An arginine on a helix of phosphoribosyl-AMP cyclohydrolase from Nitrobacter hamburgensis lies at the centre of the target site, with glutamates and a hydrophobic patch around it. The binder is a helical minibinder of 65 residues.

Target sequence: MSRPTSSSESGIEEGLAFQPRFDASGLVTCVATDARTGDVLMVAHMNEEALRRTVETGDAWYYSRSRKALWRKGESSGQVQRVVEMRTDCDQDAVWIKVEQRGAACHTGRRSCFYRAVTRGEGGEARVAFVDADRLFDPADVYHKKS

Starting binder sequence: QFEELSEEELRYRMSILVSLYQGAVKRAKNKSEKTRQAIAEEFTKNLTPKMKKLFYELLDEAEAQ

Here is the predicted structure of the unmutated complex.
Amino acid sequence: MSRPTSSSESGIEEGLAFQPRFDASGLVTCVATDARTGDVLMVAHMNEEALRRTVETGDAWYYSRSRKALWRKGESSGQVQRVVEMRTDCDQDAVWIKVEQRGAACHTGRRSCFYRAVTRGEGGEARVAFVDADRLFDPADVYHKKS
Amino acid sequence: QFEELSEEELRYRMSILVSLYQGAVKRAKNKSEKTRQAIAEEFTKNLTPKMKKLFYELLDEAEAQ
Repeated sequence: MSRPTSSSESGIEEGLAFQPRFDASGLVTCVATDARTGDVLMVAHMNEEALRRTVETGDAWYYSRSRKALWRKGESSGQVQRVVEMRTDCDQDAVWIKVEQRGAACHTGRRSCFYRAVTRGEGGEARVAFVDADRLFDPADVYHKKS
Repeated sequence: QFEELSEEELRYRMSILVSLYQGAVKRAKNKSEKTRQAIAEEFTKNLTPKMKKLFYELLDEAEAQ
């Protein structure tokens, strides 16, 4: 009576293989969240090598487009992000890592890089305002003390 | 000092690397055996002998399907 309709090849959205889809620049977006609280800590990018290094070490590695270089989160400060879970989105062009982080994700000393909200000012204009974003350290105190 | 990744964790990580390898081969313009070998060497260069062995075992399993 009816023949099975050939569907598209088991596509990226329904397949069981991890197949990250890098963009034209060779990158996927990476969202990092605090594994304990669920808070978003930062958004960055990974190329294939950064993904490989992250998997190999269990620590988050990212790719900086401006520096054209890999970097390990916390290499200078010691505030590494240890990956406890990795997810990918429906078309696998982003990854979500849940990390254990002892200190700050942001070089400004804050736990999350999302420490300002976009709000309405008193005149009705869009503004940013600091929200409950504790500074865990003063960057000048942590990176190098100058005599 | 002990490196205490469980066998399950090692298998998980190496299976991810196999997936990334297969993607890299798919994206390569040239899919010759030489190219596949060069990609495999790049993907395994930082692995311990145990991890490398597991990588190739998992790759063989994945490509036998």

All structures and outcomes here are computed predictions, and none has been tested experimentally.

At the start, this arginine, target Arg52, forms a salt bridge with binder Glu42 and lies against binder Leu17, Leu20 and Phe43. The binder's first helix also covers target Phe18, Pro20, Leu51 and Val55, and its Arg27 pairs with target Glu48. Each variant is compared with its parent, the best design up to that point, and all substitutions are in the binder.

## Variant 1: R13K and L20I

For R13K with L20I, the predicted verdict is a loss. In the first helix, Lys13 trades packing against target Val55 for a hydrogen bond to its backbone. Ile20 keeps target Leu51 and reaches Glu48 but leaves Pro20 and Arg52, perhaps because its branching suits this surface less well. Either substitution could be responsible, and both are dropped.

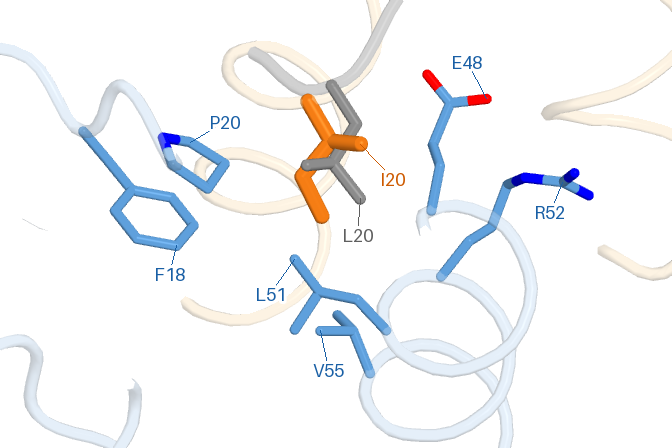
L20I near target Pro20, Glu48, Leu51 and Arg52, with the old side chain in gray, the new one in orange and target residues in blue. The close-ups each come from a single predicted structure, whose polar contacts are dashed; the description keeps to bonds found in a majority of the models.

## Variant 2: N46R

Under N46R, the interface is predicted to become stronger. Asn46, in the loop after the binder's second helix, only grazes target Arg53 and Glu56. Arginine packs against both and forms salt bridges with target Glu49 and Glu56, which apparently outweigh the nearby positive charges of target Arg52 and Arg53. This variant becomes the parent.

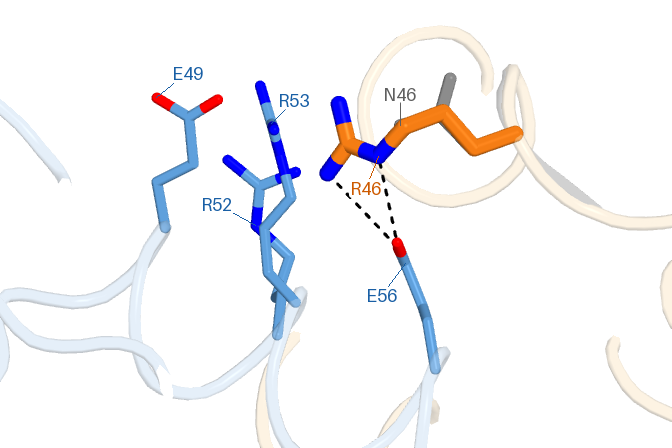
N46R with target Glu49, Arg52, Arg53 and Glu56.

## Variant 3: R46Q

Modelling R46Q suggests poorer binding. Glutamine loses both salt bridges and, like the original asparagine, only brushes target Arg53 and Glu56. A longer neutral amide thus seems unable to replace arginine's charge and reach, and Arg46 stays.

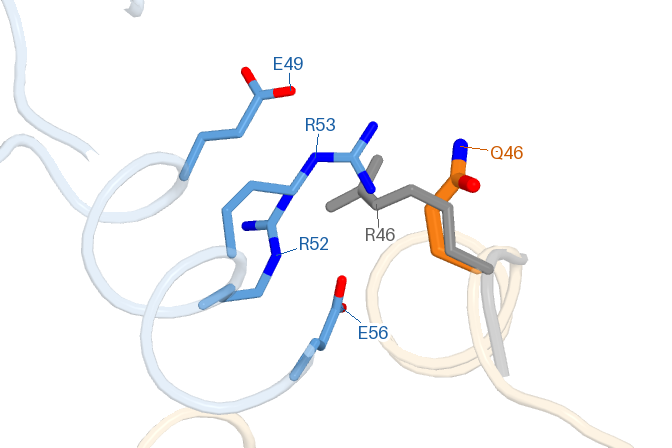
R46Q with target Glu49, Arg52, Arg53 and Glu56.

## Variant 4: Q1S

The computed verdict on Q1S is neutral. Neither glutamine nor serine at the binder's N-terminus makes lasting contact with the target, and the parent is retained.

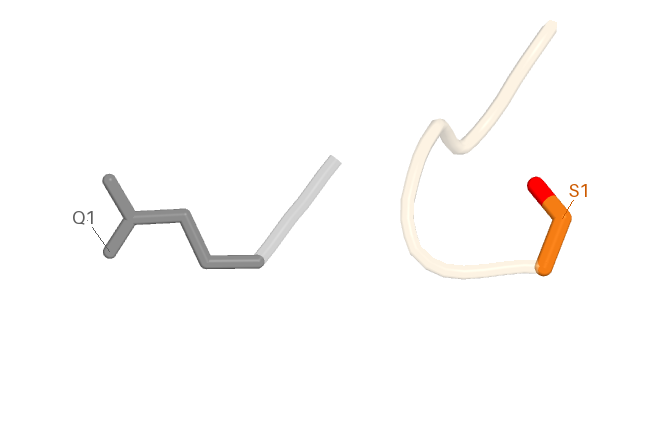
Q1S, with the old binder overlaid on the new pose and no target residue near enough to draw.

## Variant 5: A24R

With A24R, the interface is expected to strengthen. Ala24, in the first helix, scarcely reaches target Glu48, whereas arginine lies against it and forms a salt bridge. This second positive partner for Glu48 probably more than offsets the proximity of target Arg52. Binder Arg13 also gains a hydrogen bond to the backbone of target Thr57. A24R joins N46R in the parent.

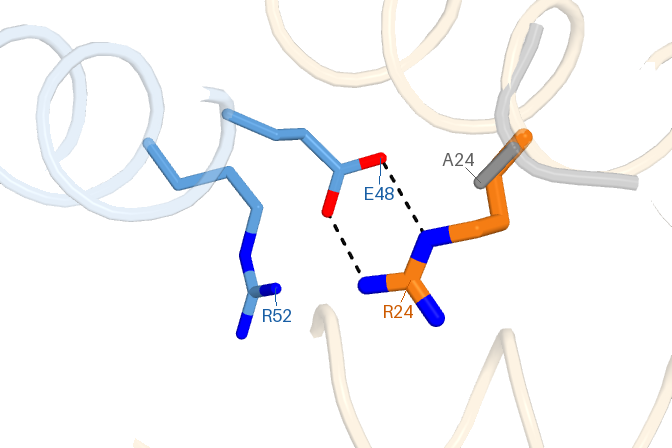
A24R beside target Glu48 and Arg52.

## Variant 6: Q1S and F2M

Modelling Q1S with F2M suggests essentially unchanged binding. These N-terminal loop positions have no persistent target contact before or after, and neither substitution is kept.

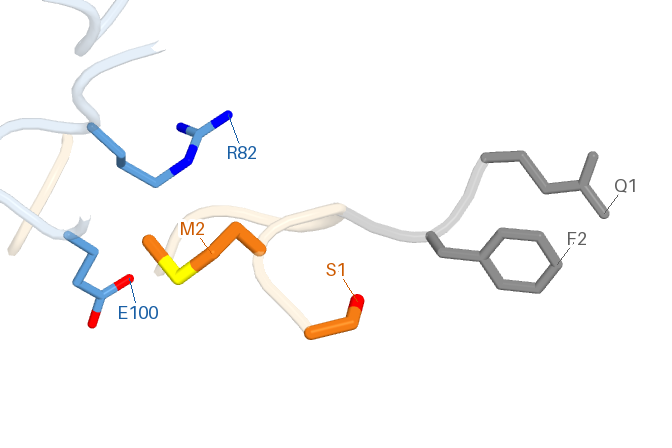
Q1S and F2M with target Arg82 and Glu100, the old binder overlaid on the new pose.

## Variant 7: L5V and G23A

For L5V with G23A, the prediction is neutral. Loop position 5 has no stable contact with either side chain. In the first helix, Ala23 adds a methyl group and skims target Phe18, Gln19 and Pro20, while binder Leu20 gains packing against Phe18. These additions bring no evident benefit, and the parent stands.

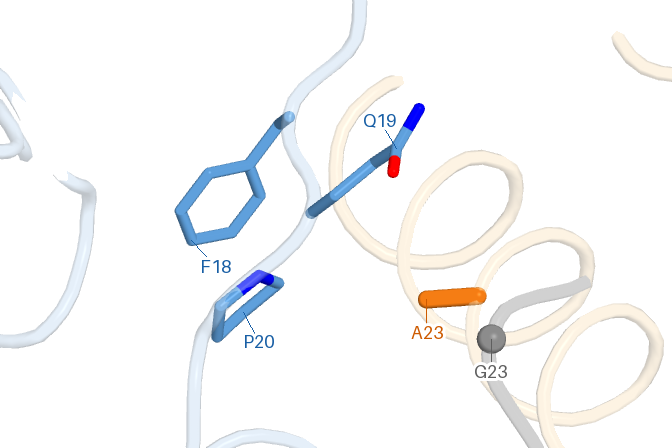
G23A near target Phe18, Gln19 and Pro20.

## Variant 8: Q1N

Under Q1N, the predicted interface is neither stronger nor weaker. The terminal residue remains disengaged. Binder Arg13 loses its hydrogen bond to the backbone of target Thr57, which suggests that this bond contributes little. Gln1 stays.

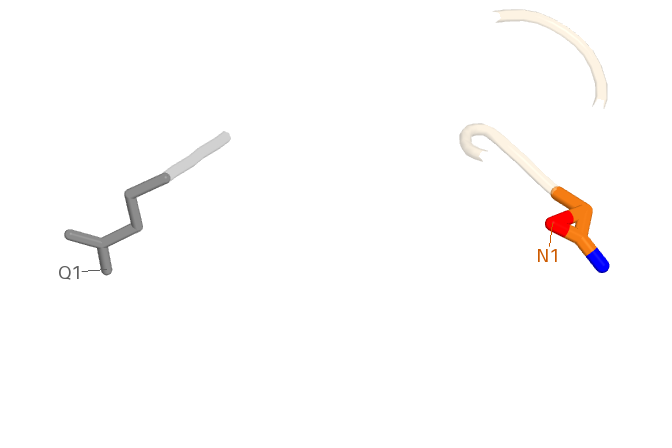
Q1N, with the old binder superposed on the new pose and no target residue within drawing range.

## Variant 9: Q1S

Modelling Q1S alone on the current parent points to unchanged binding. Serine again finds no steady partner, and binder Arg13 approaches the like charge of target Arg82 without apparent cost. The substitution is set aside.

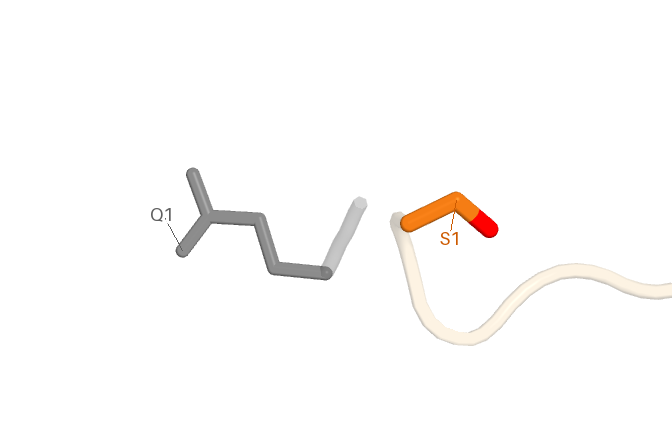
Q1S, with the old binder laid over the new pose and no target residue close enough to show.

## Variant 10: G23A and E42D

The computed verdict on G23A with E42D is neutral. Ala23, like glycine, makes no lasting contact here. In the second helix, the shorter Asp42 keeps the salt bridge to target Arg52, replaces packing against it with a backbone hydrogen bond, and no longer sits near the negative charge of target Glu48. Although this looks chemically favorable, the pair yields no net gain and is not kept.

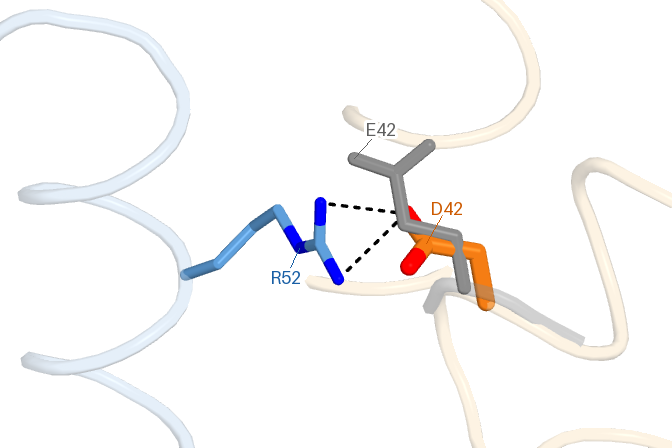
E42D beside target Arg52.

## Variant 11: L5I and E42D

Under L5I with E42D, the interface is predicted to become stronger. Asp42 again holds target Arg52 while avoiding Glu48, and binder Arg13 gains packing against target Gly58. Ile5, like leucine, has no steady target contact. Because the same Asp42 contacts accompany a neutral result in variant 10, they do not fully explain the gain, and neither substitution can be credited alone. Both pass into the parent.

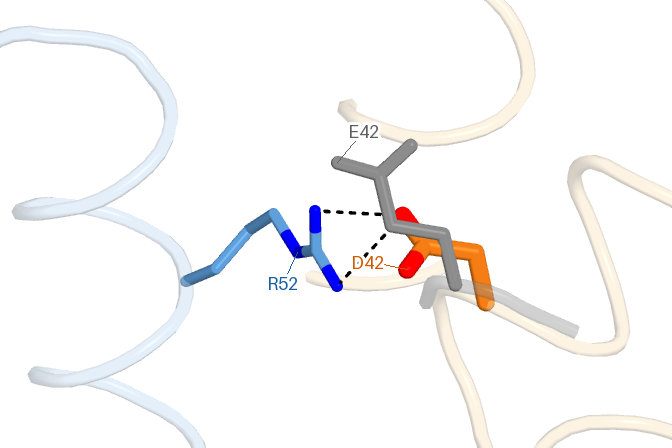
E42D in this variant, with target Arg52.

## Variant 12: L20Y

Modelling L20Y suggests weaker binding. Tyrosine retains leucine's contacts with target Pro20, Leu51 and Arg52, adds Phe18 and Glu48, and hydrogen-bonds to the latter. However, the pose shifts, and binder Arg13, Leu17 and Ser19 lose their packing against target Val55, Arg52 and Phe18, respectively. The ring probably needs more room than this position offers, so its added contacts come at its neighbours' expense. Leu20 is retained.

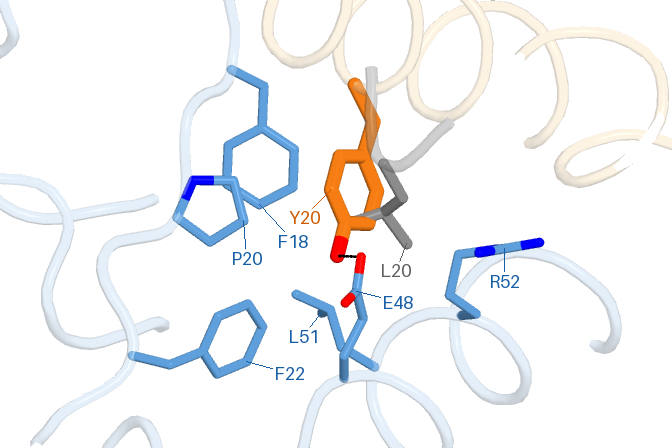
L20Y among target Phe18, Pro20, Phe22, Glu48, Leu51 and Arg52.

## Variant 13: R13W and L20A

For R13W with L20A, the predicted verdict is a large loss. In the parent, Arg13 meets target Val55, Thr57 and Gly58, and Leu20 rests on the hydrophobic patch. The variant cannot be placed reliably on the target, so its contacts are unknown. A gap left by alanine or crowding by tryptophan could each contribute. Both are discarded.

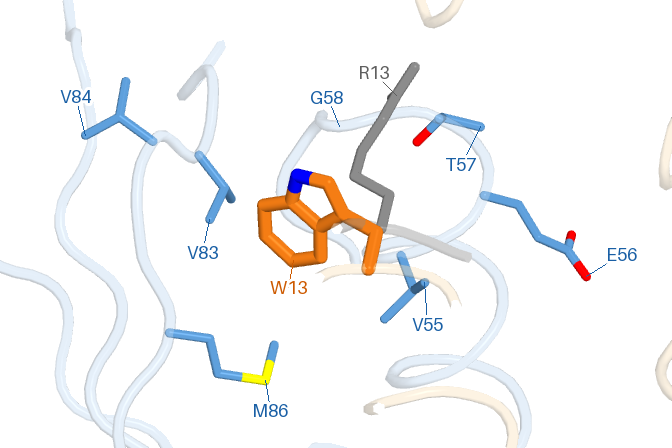
R13W with target Val55, Thr57, Gly58 and nearby residues.

## Variant 14: K26A

With K26A, the interface is expected to remain about as strong. Alanine removes a hydrogen bond from the first helix to target Gln19. That bond appears dispensable, as polar contacts competing with water often are. The parent keeps Lys26.

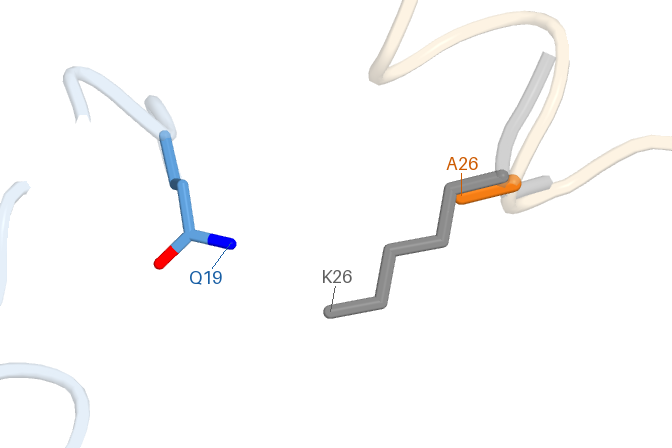
K26A beside target Gln19.

## Variant 15: R27L and R46K

Modelling R27L with R46K suggests much poorer binding. Leu27, in the first helix, loses both the salt bridge to target Glu48 and the packing against Phe22. Lys46 loses the bridges to target Glu49 and Glu56 yet remains near the like charge of Arg53, so positive charge alone may not reproduce arginine's broad guanidinium group. Binder Arg13 and Lys26 also lose contacts. The penalty cannot be divided between the substitutions, and neither is kept.

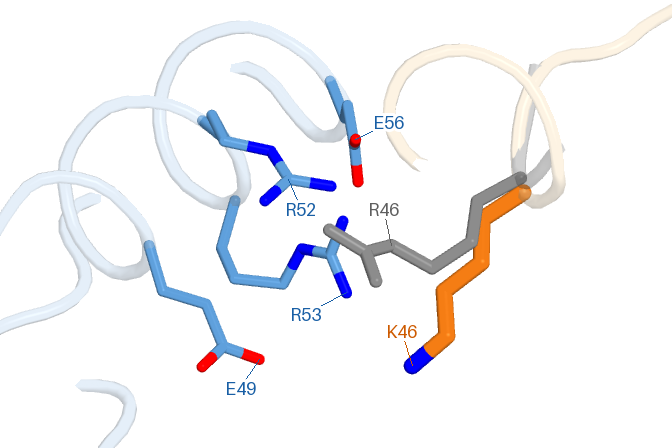
R46K with target Glu49, Arg52, Arg53 and Glu56.

## Variant 16: F43M

The computed verdict on F43M is a large loss. Methionine in the second helix still lies against target Arg52, but binder Arg27 loses its packing against target Phe22. These contacts hardly explain so large an effect. The rigid aromatic ring may support the target arginine or brace the binder's helices better than a flexible chain does. Phe43 stays.

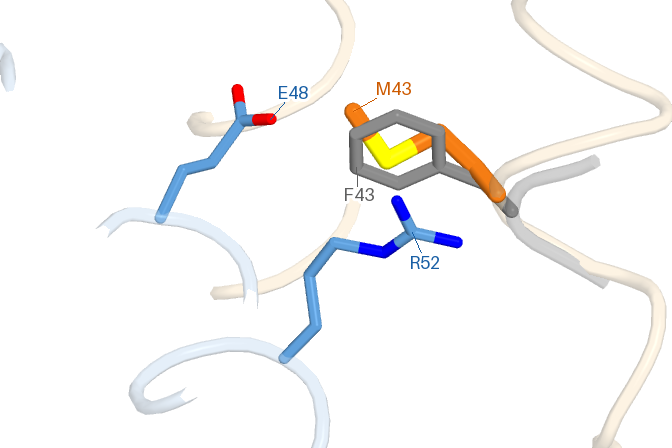
F43M near target Glu48 and Arg52.

## Variant 17: E9F and M51L

Under E9F with M51L, the predicted interface is neither stronger nor weaker. In the first helix, Phe9 packs against target Val84, where glutamate only grazes Val83. Position 51, in the third helix, stays in marginal contact with target Glu56. Binder Arg13 moves its hydrogen bond from the backbone of target Thr57 to that of Glu56, and binder Lys26 releases target Gln19. The added hydrophobic contact brings no evident net gain, and the parent stands.

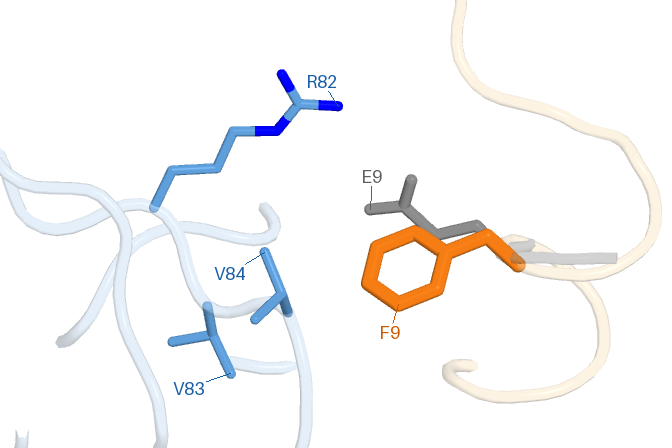
E9F near target Arg82, Val83 and Val84.

## Final design and target preferences

The best design is variant 11, which carries L5I, A24R, E42D and N46R. It is predicted to bind far better than the starting design, and its interface is modelled with confidence.

Final binder sequence: QFEEISEEELRYRMSILVSLYQGRVKRAKNKSEKTRQAIAEDFTKRLTPKMKKLFYELLDEAEAQ

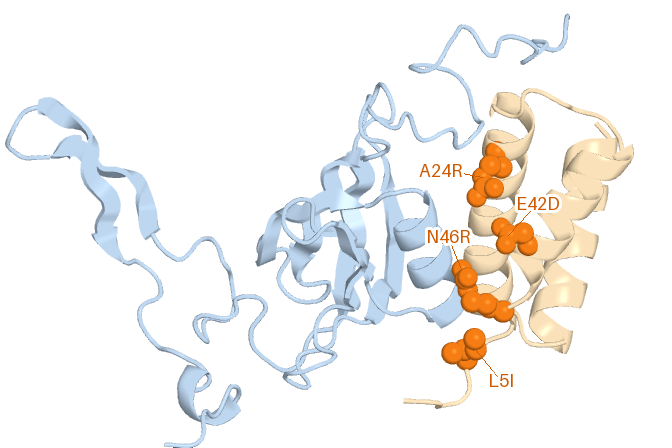
The whole final complex, with the target in pale blue, the binder in pale orange and side chains that differ from the start as orange spheres.

The predictions favor a binder with a closely fitted hydrophobic face bordered by complementary charges. Binder Ile16, Leu17 and Leu20 cover target Phe18, Pro20, Leu51 and Val55, while binder Tyr12 and Arg13 extend the interface to the backbones of target Met86 and Thr57. Leucine is the preferred side chain among those tried at position 20. Target Arg52 is met by phenylalanine at binder position 43 and an acid at 42, aspartate in the best design. The clearest single gains come from arginines at binder positions 24 and 46, the first joining Arg27 at target Glu48 and the second bridging target Glu49 and Glu56.

The predictions disfavor tyrosine at binder position 20, methionine at 43 and neutral amides at 46. Paired substitutions also caution against replacing Arg13 with Leu20, or Arg27 with Arg46, in the same variant, although their separate costs are unresolved. The substitutions tried at positions 1, 2, 9, 23, 26 and 51 make little predicted difference.